How does a small helical protein grip a sheet of β-strands whose surface mixes aromatic rings with charged side chains? Rings are generally happy to be covered, while charges are costly to take out of water unless they find a partner. The target here, a bacterial MORN repeat variant, presented both at once, with tryptophans and tyrosines on its strands and lysines, arginines, histidines and a glutamate among and around them.

The target sequence: MTESTEPYRHHHKDGSLWVVGQLRAGQADGYWEWFRKDGTQLRSGHFSKGVQVGEWTTYDKAGKVYKVTTIKKAAVPSGNPLTGAGLPR

The starting design, a 90-residue minibinder: SPTRYQIRRLREFLAKVEEEVRKRGGSARSTRRSRAIAQSMVAGLDTHDPKELERGMRRLLEMIRSGEVSARDVREQLLVLIRRLEEELQ

Predicted starting complex, target first:
């Protein structure tokens, strides 16, 4: 069973949302988002056990994707050729 | 390039964080929460937007000074980020 997930938020000095995500077992986990003061999305991506994983995206002020970085990660455990990242097996 | 600018600013910020480590004699202890804050906040510094980079660095320094996050934890994460960005330039 997964451990408790705790929401995590920080705000800009004006009170608008800056960063939102969650902690699992005290570590950054799952989907995380960052926002500018005007509410536009700044950056998004996933953590697993406190480590950035997968695709991380930065956005311009128009809300368009500016850059996608794929974080290299240790090989996904896969003992069957039908298993892949994000696929059930 | 935006990545070169980002690396320069992050190295300057790293120097400020190292100063905080020296001044505080270790500062706030490295806890699981401090490491999580450092990991997440430093990941947010990976941005091409110079105003957002400056805001993030300023906020993180405030958190170090208030004891919400360990300066040593932030330093560790900054080194990881800077190394990754330098590899992207290669």
């Amino acid at each position: 069973m997964t451990e408790s997930t705790e929401p995590y938020r920080h705000h800009h000095k004006d009170g608008s949302l800056w960063v939102v995500g969650q902690l699992r077992a005290g570590q950054a986990d799952g989907y995380w988002e960052w926002f500018r003061k005007d509410g536009t999305q700044l950056r998004s991506g996933h953590f697993s056990k406190g480590v950035q994983v997968g695709e991380w995206t930065t956005y311009d002020k128009a809300g368009k994707v500016y850059k996608v970085t794929t974080i290299k990660k240790a090989a996904v455990p896969s003992g069957n050729p039908l298993t892949g990242a994000g696929l059930p097996r | 390039s935006p990545t070169r600018y980002q690396i320069r600013r992050l190295r300057e910020f790293l120097a400020k964080v190292e100063e905080e480590v020296r001044k505080r004699g270790g500062s706030a202890r490295s806890t699981r929460r401090s490491r999580a804050i450092a990991q997440s906040m430093v990941a947010g510094l990976d941005t091409h937007d110079p105003k957002e980079l400056e805001r993030g660095m300023r906020r993180l320094l405030e958190m170090i000074r208030s004891g919400e996050v360990s300066a040593r934890d932030v330093r560790e994460q900054l080194l990881v980020l800077i190394r990754r960005l330098e590899e992207e330039l290669q």

The binder met this surface mainly through helix 2, helix 3 and the loop between them. Each trial changed the binder sequence of the running best, which at first was the starting design. All structures and effects on binding described here were computed by a model that predicts complexes and rates their interfaces, and none was measured.

Trial 1, I37T, scored below the starting design. Ile37, on binder helix 2, had rested against the ring of target Tyr8, and threonine formed a hydrogen bond to that tyrosine instead. The new bond apparently did not repay the loss of nonpolar contact, so isoleucine stayed.

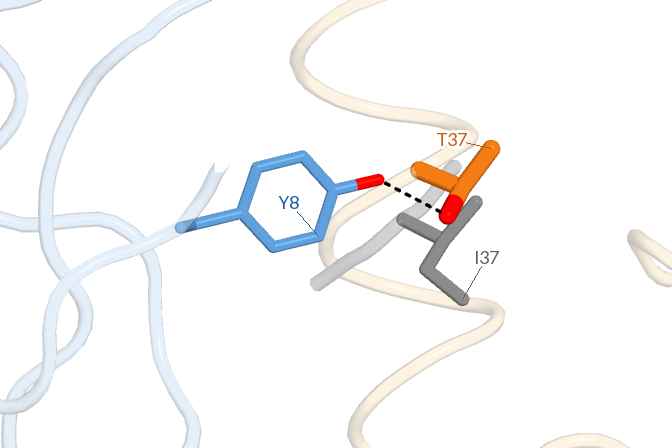
The I37T change beside target Tyr8, with the old side chain in gray, the new one in orange and the target in blue. Only one of the repeated predictions is pictured each time, with dashes for its possible hydrogen bonds; some don't hold up in repeat predictions, and the text doesn't count them.

Trial 2 made two changes on helix 2, A36W+G44Y, and scored far below the running best. Binder Ala36 had only grazed target Leu23 and the loop from Gly26 to Ala28, while binder Gly44 lay just within reach of target Trp34 and Arg43. With both large rings installed, the binder could no longer be placed reliably. Crowding is a likely cause, though either change could have been responsible.

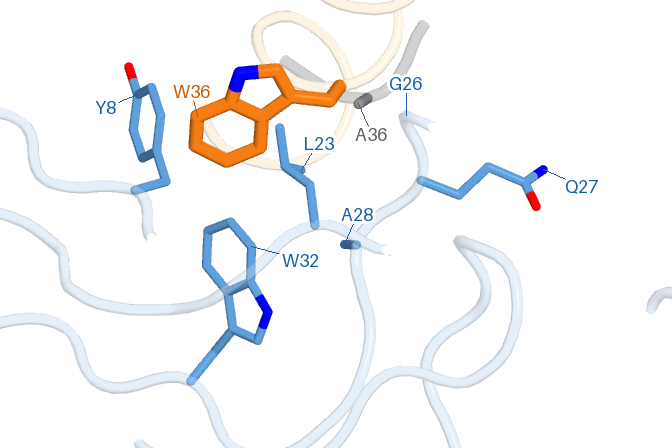
The A36W change among target Tyr8, Leu23, Gly26, Gln27, Ala28 and Trp32.

With R59E+E62D in trial 3, the modelled interface improved, and the pair was carried forward. On binder helix 3, Arg59 had hydrogen-bonded to target His10 and leaned on Trp18. Glu59 kept the tryptophan contact, moved its hydrogen bond to target His12 and also reached Lys13. Binder Asp62 preserved the salt bridge that Glu62 had made with that lysine and settled against it.

A more negative helix plausibly suited this basic edge of the target, although the two changes were not tested separately. The gain came even though binder Asp46 and Asp49 lost their salt bridges to target Arg43 and Arg36, respectively.

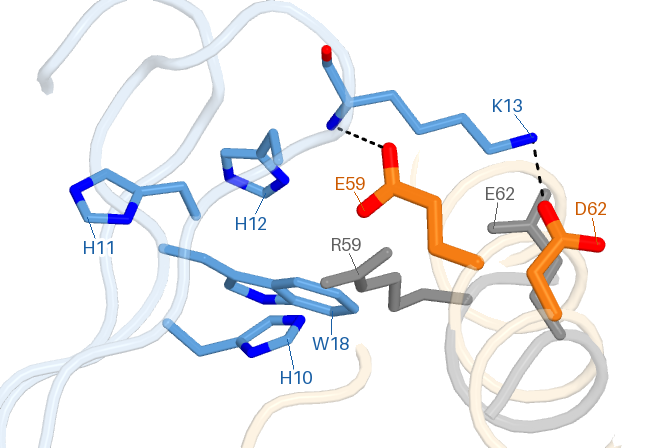
The R59E+E62D changes with target His10, His11, His12, Lys13 and Trp18.

In trial 4, E59P scored below the new running best. Proline still touched target Trp18 but gave up His12 and Lys13. The binder also shifted, and its Arg33 lost a salt bridge to target Glu6. Proline has neither a carboxylate nor a backbone NH, so it may have both removed a useful polar contact and disturbed helix 3.

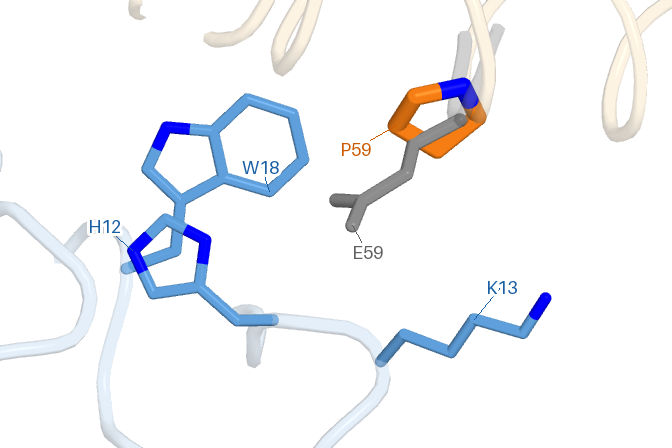
The E59P change near target His12, Lys13 and Trp18.

Trial 5 introduced R33F+G44M, and the modelled interface deteriorated. On helix 2, Phe33 lay against target Glu6 and Leu23 but could not replace the arginine's salt bridge. Binder Met44 reached target Trp34 and Leu42, while the binder moved and its Ala43 left Trp34. The missing charge pair, the extra bulk at position 44, or both may have outweighed the new nonpolar contacts.

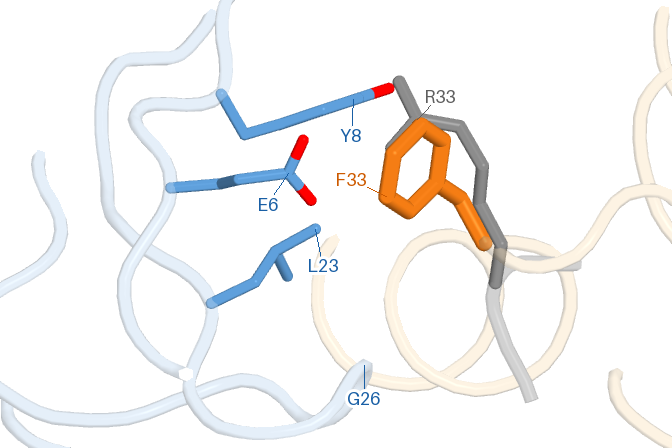
The R33F change with target Glu6, Tyr8, Leu23 and Gly26.

I37F+R83Q, in trial 6, scored far below the running best, and the prediction offered no trustworthy arrangement of the two proteins. Binder Ile37 had been seated on target Tyr8, whereas Arg83, on binder helix 4, had no consistent partner. That casts suspicion on fitting a phenyl ring at position 37, but does not exclude an effect of the other change.

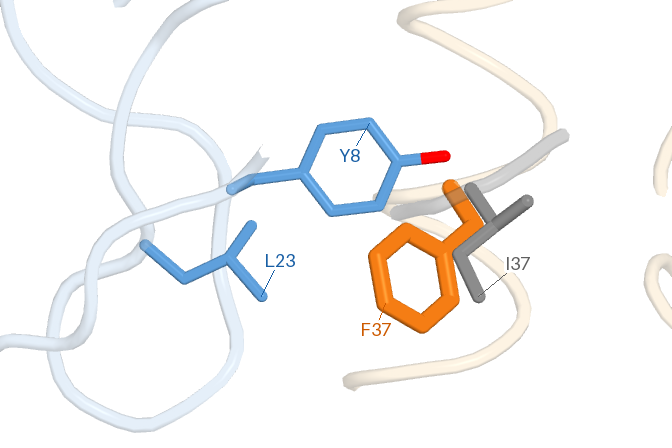
The I37F change next to target Tyr8 and Leu23.

Trial 7 placed T47D in the loop after helix 2, and the modelled interface deteriorated. Thr47 had only brushed target Arg43. Asp47 took up contact with target Leu42, while its binder neighbor Asp46 left that leucine and gained a backbone hydrogen bond to Arg43. These exchanges do not clearly explain the result, though a carboxylate is a poor match for leucine.

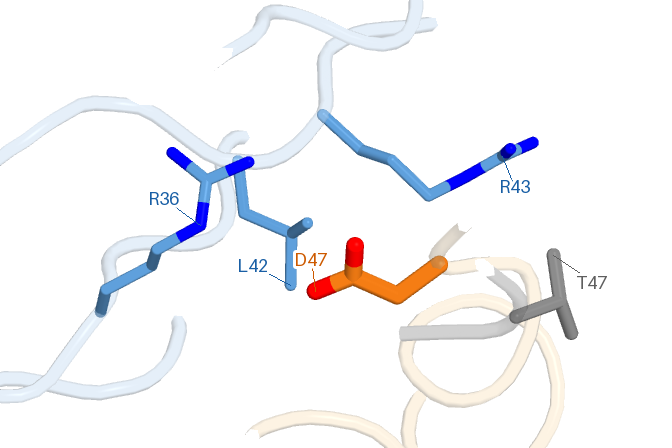
The T47D change near target Arg36, Leu42 and Arg43.

R55E, tested in trial 8, scored above the running best and replaced it. Arg55 on helix 3 had been lying against target Lys37, bringing two positive charges together. Glutamate kept the contact and turned the likely repulsion into a salt bridge, the simplest explanation for the gain. Elsewhere, binder Asp46 recovered its salt bridge to target Arg43, and binder Met41 came against target Tyr8.

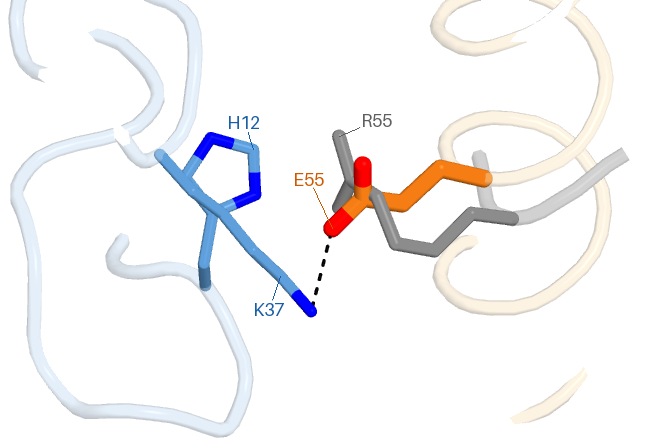
The R55E change with target His12 and Lys37.

In trial 9, G44A made the modelled interface deteriorate. Glycine had sat at the fringe of target Trp34, Leu42 and Arg43. The added methyl group pressed on Trp34, and binder Glu59 lost touch with target Lys13. Together with the earlier pairs containing tyrosine or methionine here, this suggests that the end of helix 2 had little room for a side chain.

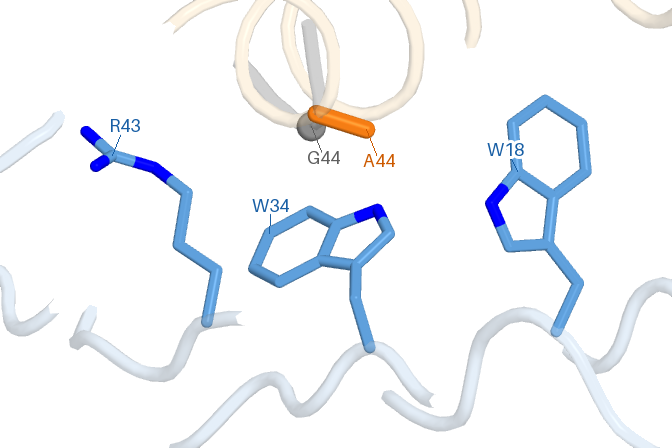
The G44A change among target Trp18, Trp34 and Arg43.

Trial 10, S40A, scored far above the running best and was kept. The contacts hardly account for so large a gain. Serine and alanine at this helix 2 position both lay on target Trp32 and made a backbone hydrogen bond to Trp34, and binder Gln39 even lost its contact with target Gly50. Perhaps alanine avoided the cost of burying a hydroxyl among aromatic rings, and its stronger preference for helices may also have helped.

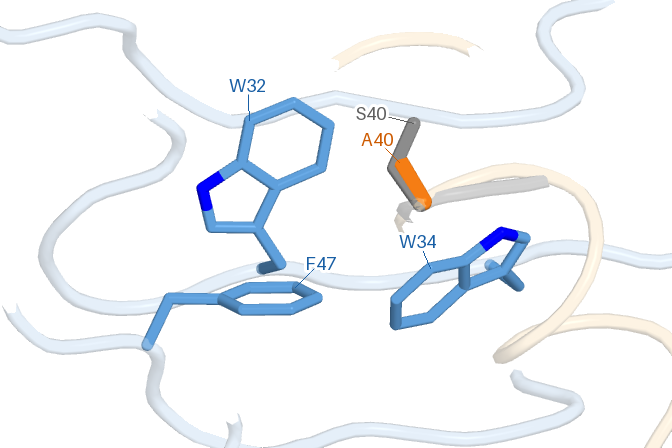
The S40A change beside target Trp32, Trp34 and Phe47.

R84K left the modelled interface essentially unchanged in trial 11 and was not adopted. Arg84 on helix 4 had hydrogen-bonded to target Gln52 and touched Ile71. Lysine did neither and ended up near the positive charge of target Arg43. The lack of effect suggests that these helix 4 contacts contributed little.

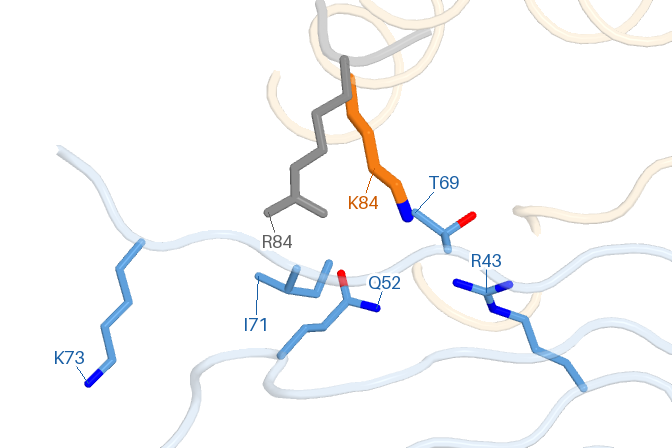
The R84K change with target Arg43, Gln52, Thr69, Ile71 and Lys73.

With L60G in trial 12, the modelled interface deteriorated sharply. Leu60 on helix 3 had made only glancing contact with target Trp18, and glycine made no lasting contact at all. Yet over on helix 2, binder Met41 lost its hold on target Tyr8, His10 and Val19. The leucine probably supported the binder's own fold, which a flexible glycine with no side chain would do poorly.

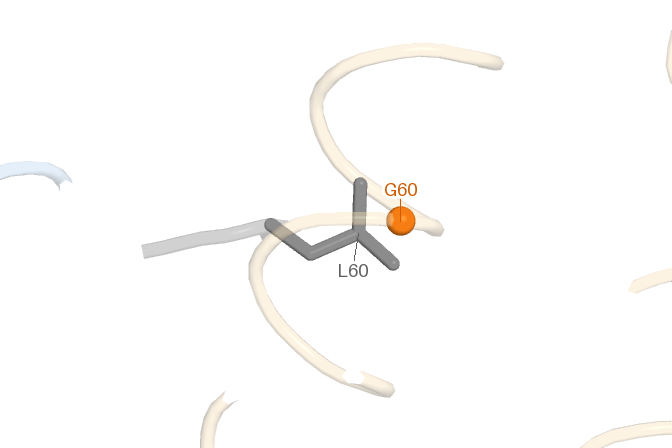
The L60G change, with no target residue close enough to be drawn.

Trial 13 repeated I37T on the updated design, and it scored below the running best. Threonine again traded nonpolar contact with target Tyr8 for a hydrogen bond. This time binder Arg32 also slipped off target Gln27, and binder Met41 off target Val19. The preference for isoleucine thus held in two different backgrounds.

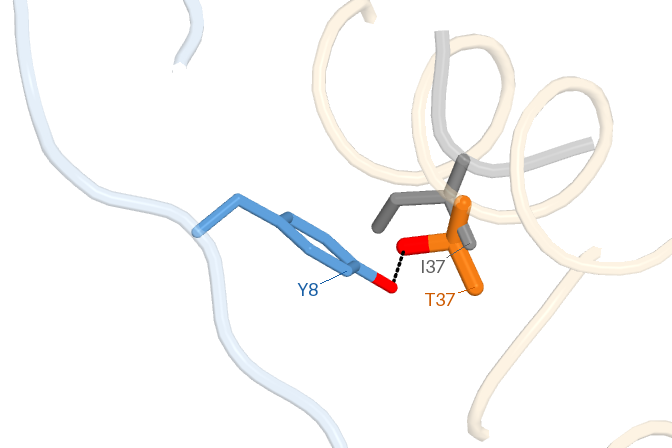
The I37T change and target Tyr8.

The combination I37T+H48P in trial 14 scored far below the running best. Binder Thr37 made the same hydrogen bond to target Tyr8, and Pro48 in the binder's loop touched target Tyr66 as histidine had. However, binder Asp49 lost a salt bridge to target Arg36, and binder Glu52 and Met41 parted from target Leu42 and Tyr8, respectively. Since I37T alone had cost less, proline probably added to the damage, perhaps by constraining the loop.

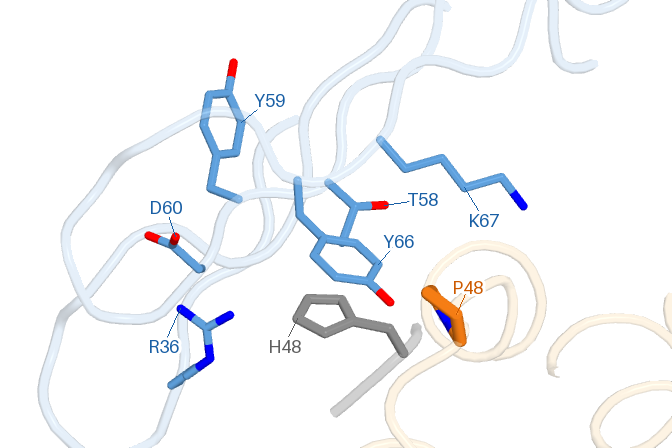
The H48P change near target Arg36, Thr58, Asp60, Tyr66 and Lys67.

Trial 15 brought in R33E+M63F, and the modelled interface deteriorated badly, leaving no dependable picture of the complex. Binder Arg33 had paired with target Glu6 and touched Leu23, while Met63 on binder helix 3 had rested on target His10. Glutamate would be expected to repel Glu6, and a rigid ring might not fit where methionine had, but the two effects cannot be separated.

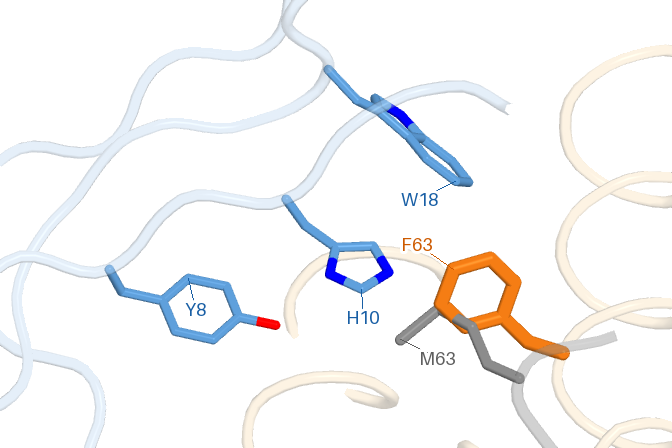
The M63F change with target Tyr8, His10 and Trp18.

In trial 16, D46W+E68D scored above the running best, and both loop changes were retained. Trp46 kept the backbone hydrogen bond to target Arg43 but gave up the aspartate's salt bridge and other contact with it. Binder Asp68 touched target His10, to which Glu68 had hydrogen-bonded.

The binder also shifted. Its Thr47 gained contact and a backbone hydrogen bond with target Thr58, and its Ala40 reached target Phe47 while losing the backbone bond to Trp34. Its Met41 drew away from target Tyr8 and His10. The benefit may have come from this reseating, since the tryptophan ring found no evident partner, and neither change can be credited alone.

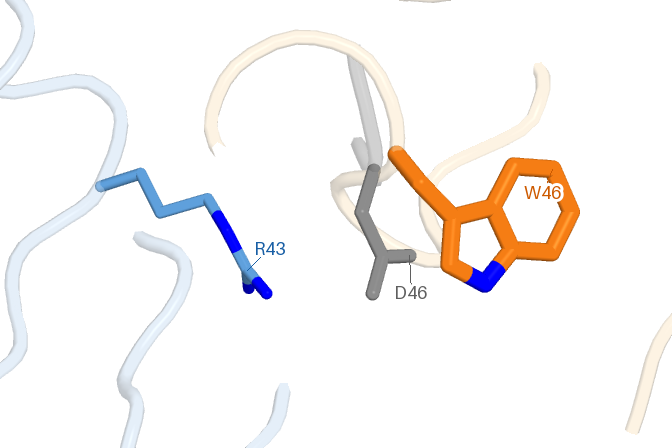
The D46W change beside target Arg43.

That design was the best overall. It carried S40A+D46W+R55E+R59E+E62D+E68D, scored far above the starting design and had a confidently predicted interface.

Its sequence: SPTRYQIRRLREFLAKVEEEVRKRGGSARSTRRSRAIAQAMVAGLWTHDPKELEEGMRELLDMIRSGDVSARDVREQLLVLIRRLEEELQ

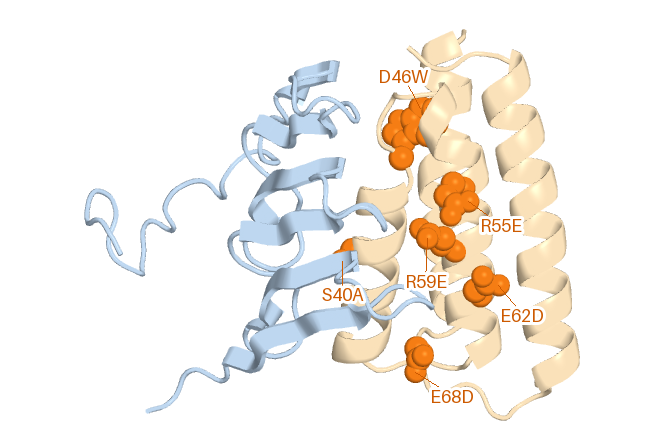
The whole final complex, with the target in pale blue, the binder in pale orange and side chains that differ from the start as orange spheres.

Against this target, the predictions favor a helix that lies close to the aromatic strands and presents small or aliphatic side chains. That means alanine at binder position 40 over target Trp32 and Phe47, glycine at 44 near target Trp34, and isoleucine at 37 on target Tyr8. Binder Met41 and Met63 covered target Trp18 in the final model, though neither was changed on its own, and binder Leu60 appears to be needed as support behind the interface.

Around that center, the predictions favor complementary charge. Acidic residues at binder positions 55, 59 and 62 face target Lys37, His12 and Lys13, with the clearest evidence for Glu55. Binder Arg33 opposite target Glu6 looks worth keeping, although it was only replaced in paired changes, and binder Trp46 and Asp68 are likewise supported only as a pair. The predictions argue against a positive charge beside target Lys37, a hydroxyl at binder position 37 or 40, glycine at 60 and proline at 59 or probably 48. They also disfavor added bulk at 44 and, less certainly, large rings at 36 and 37.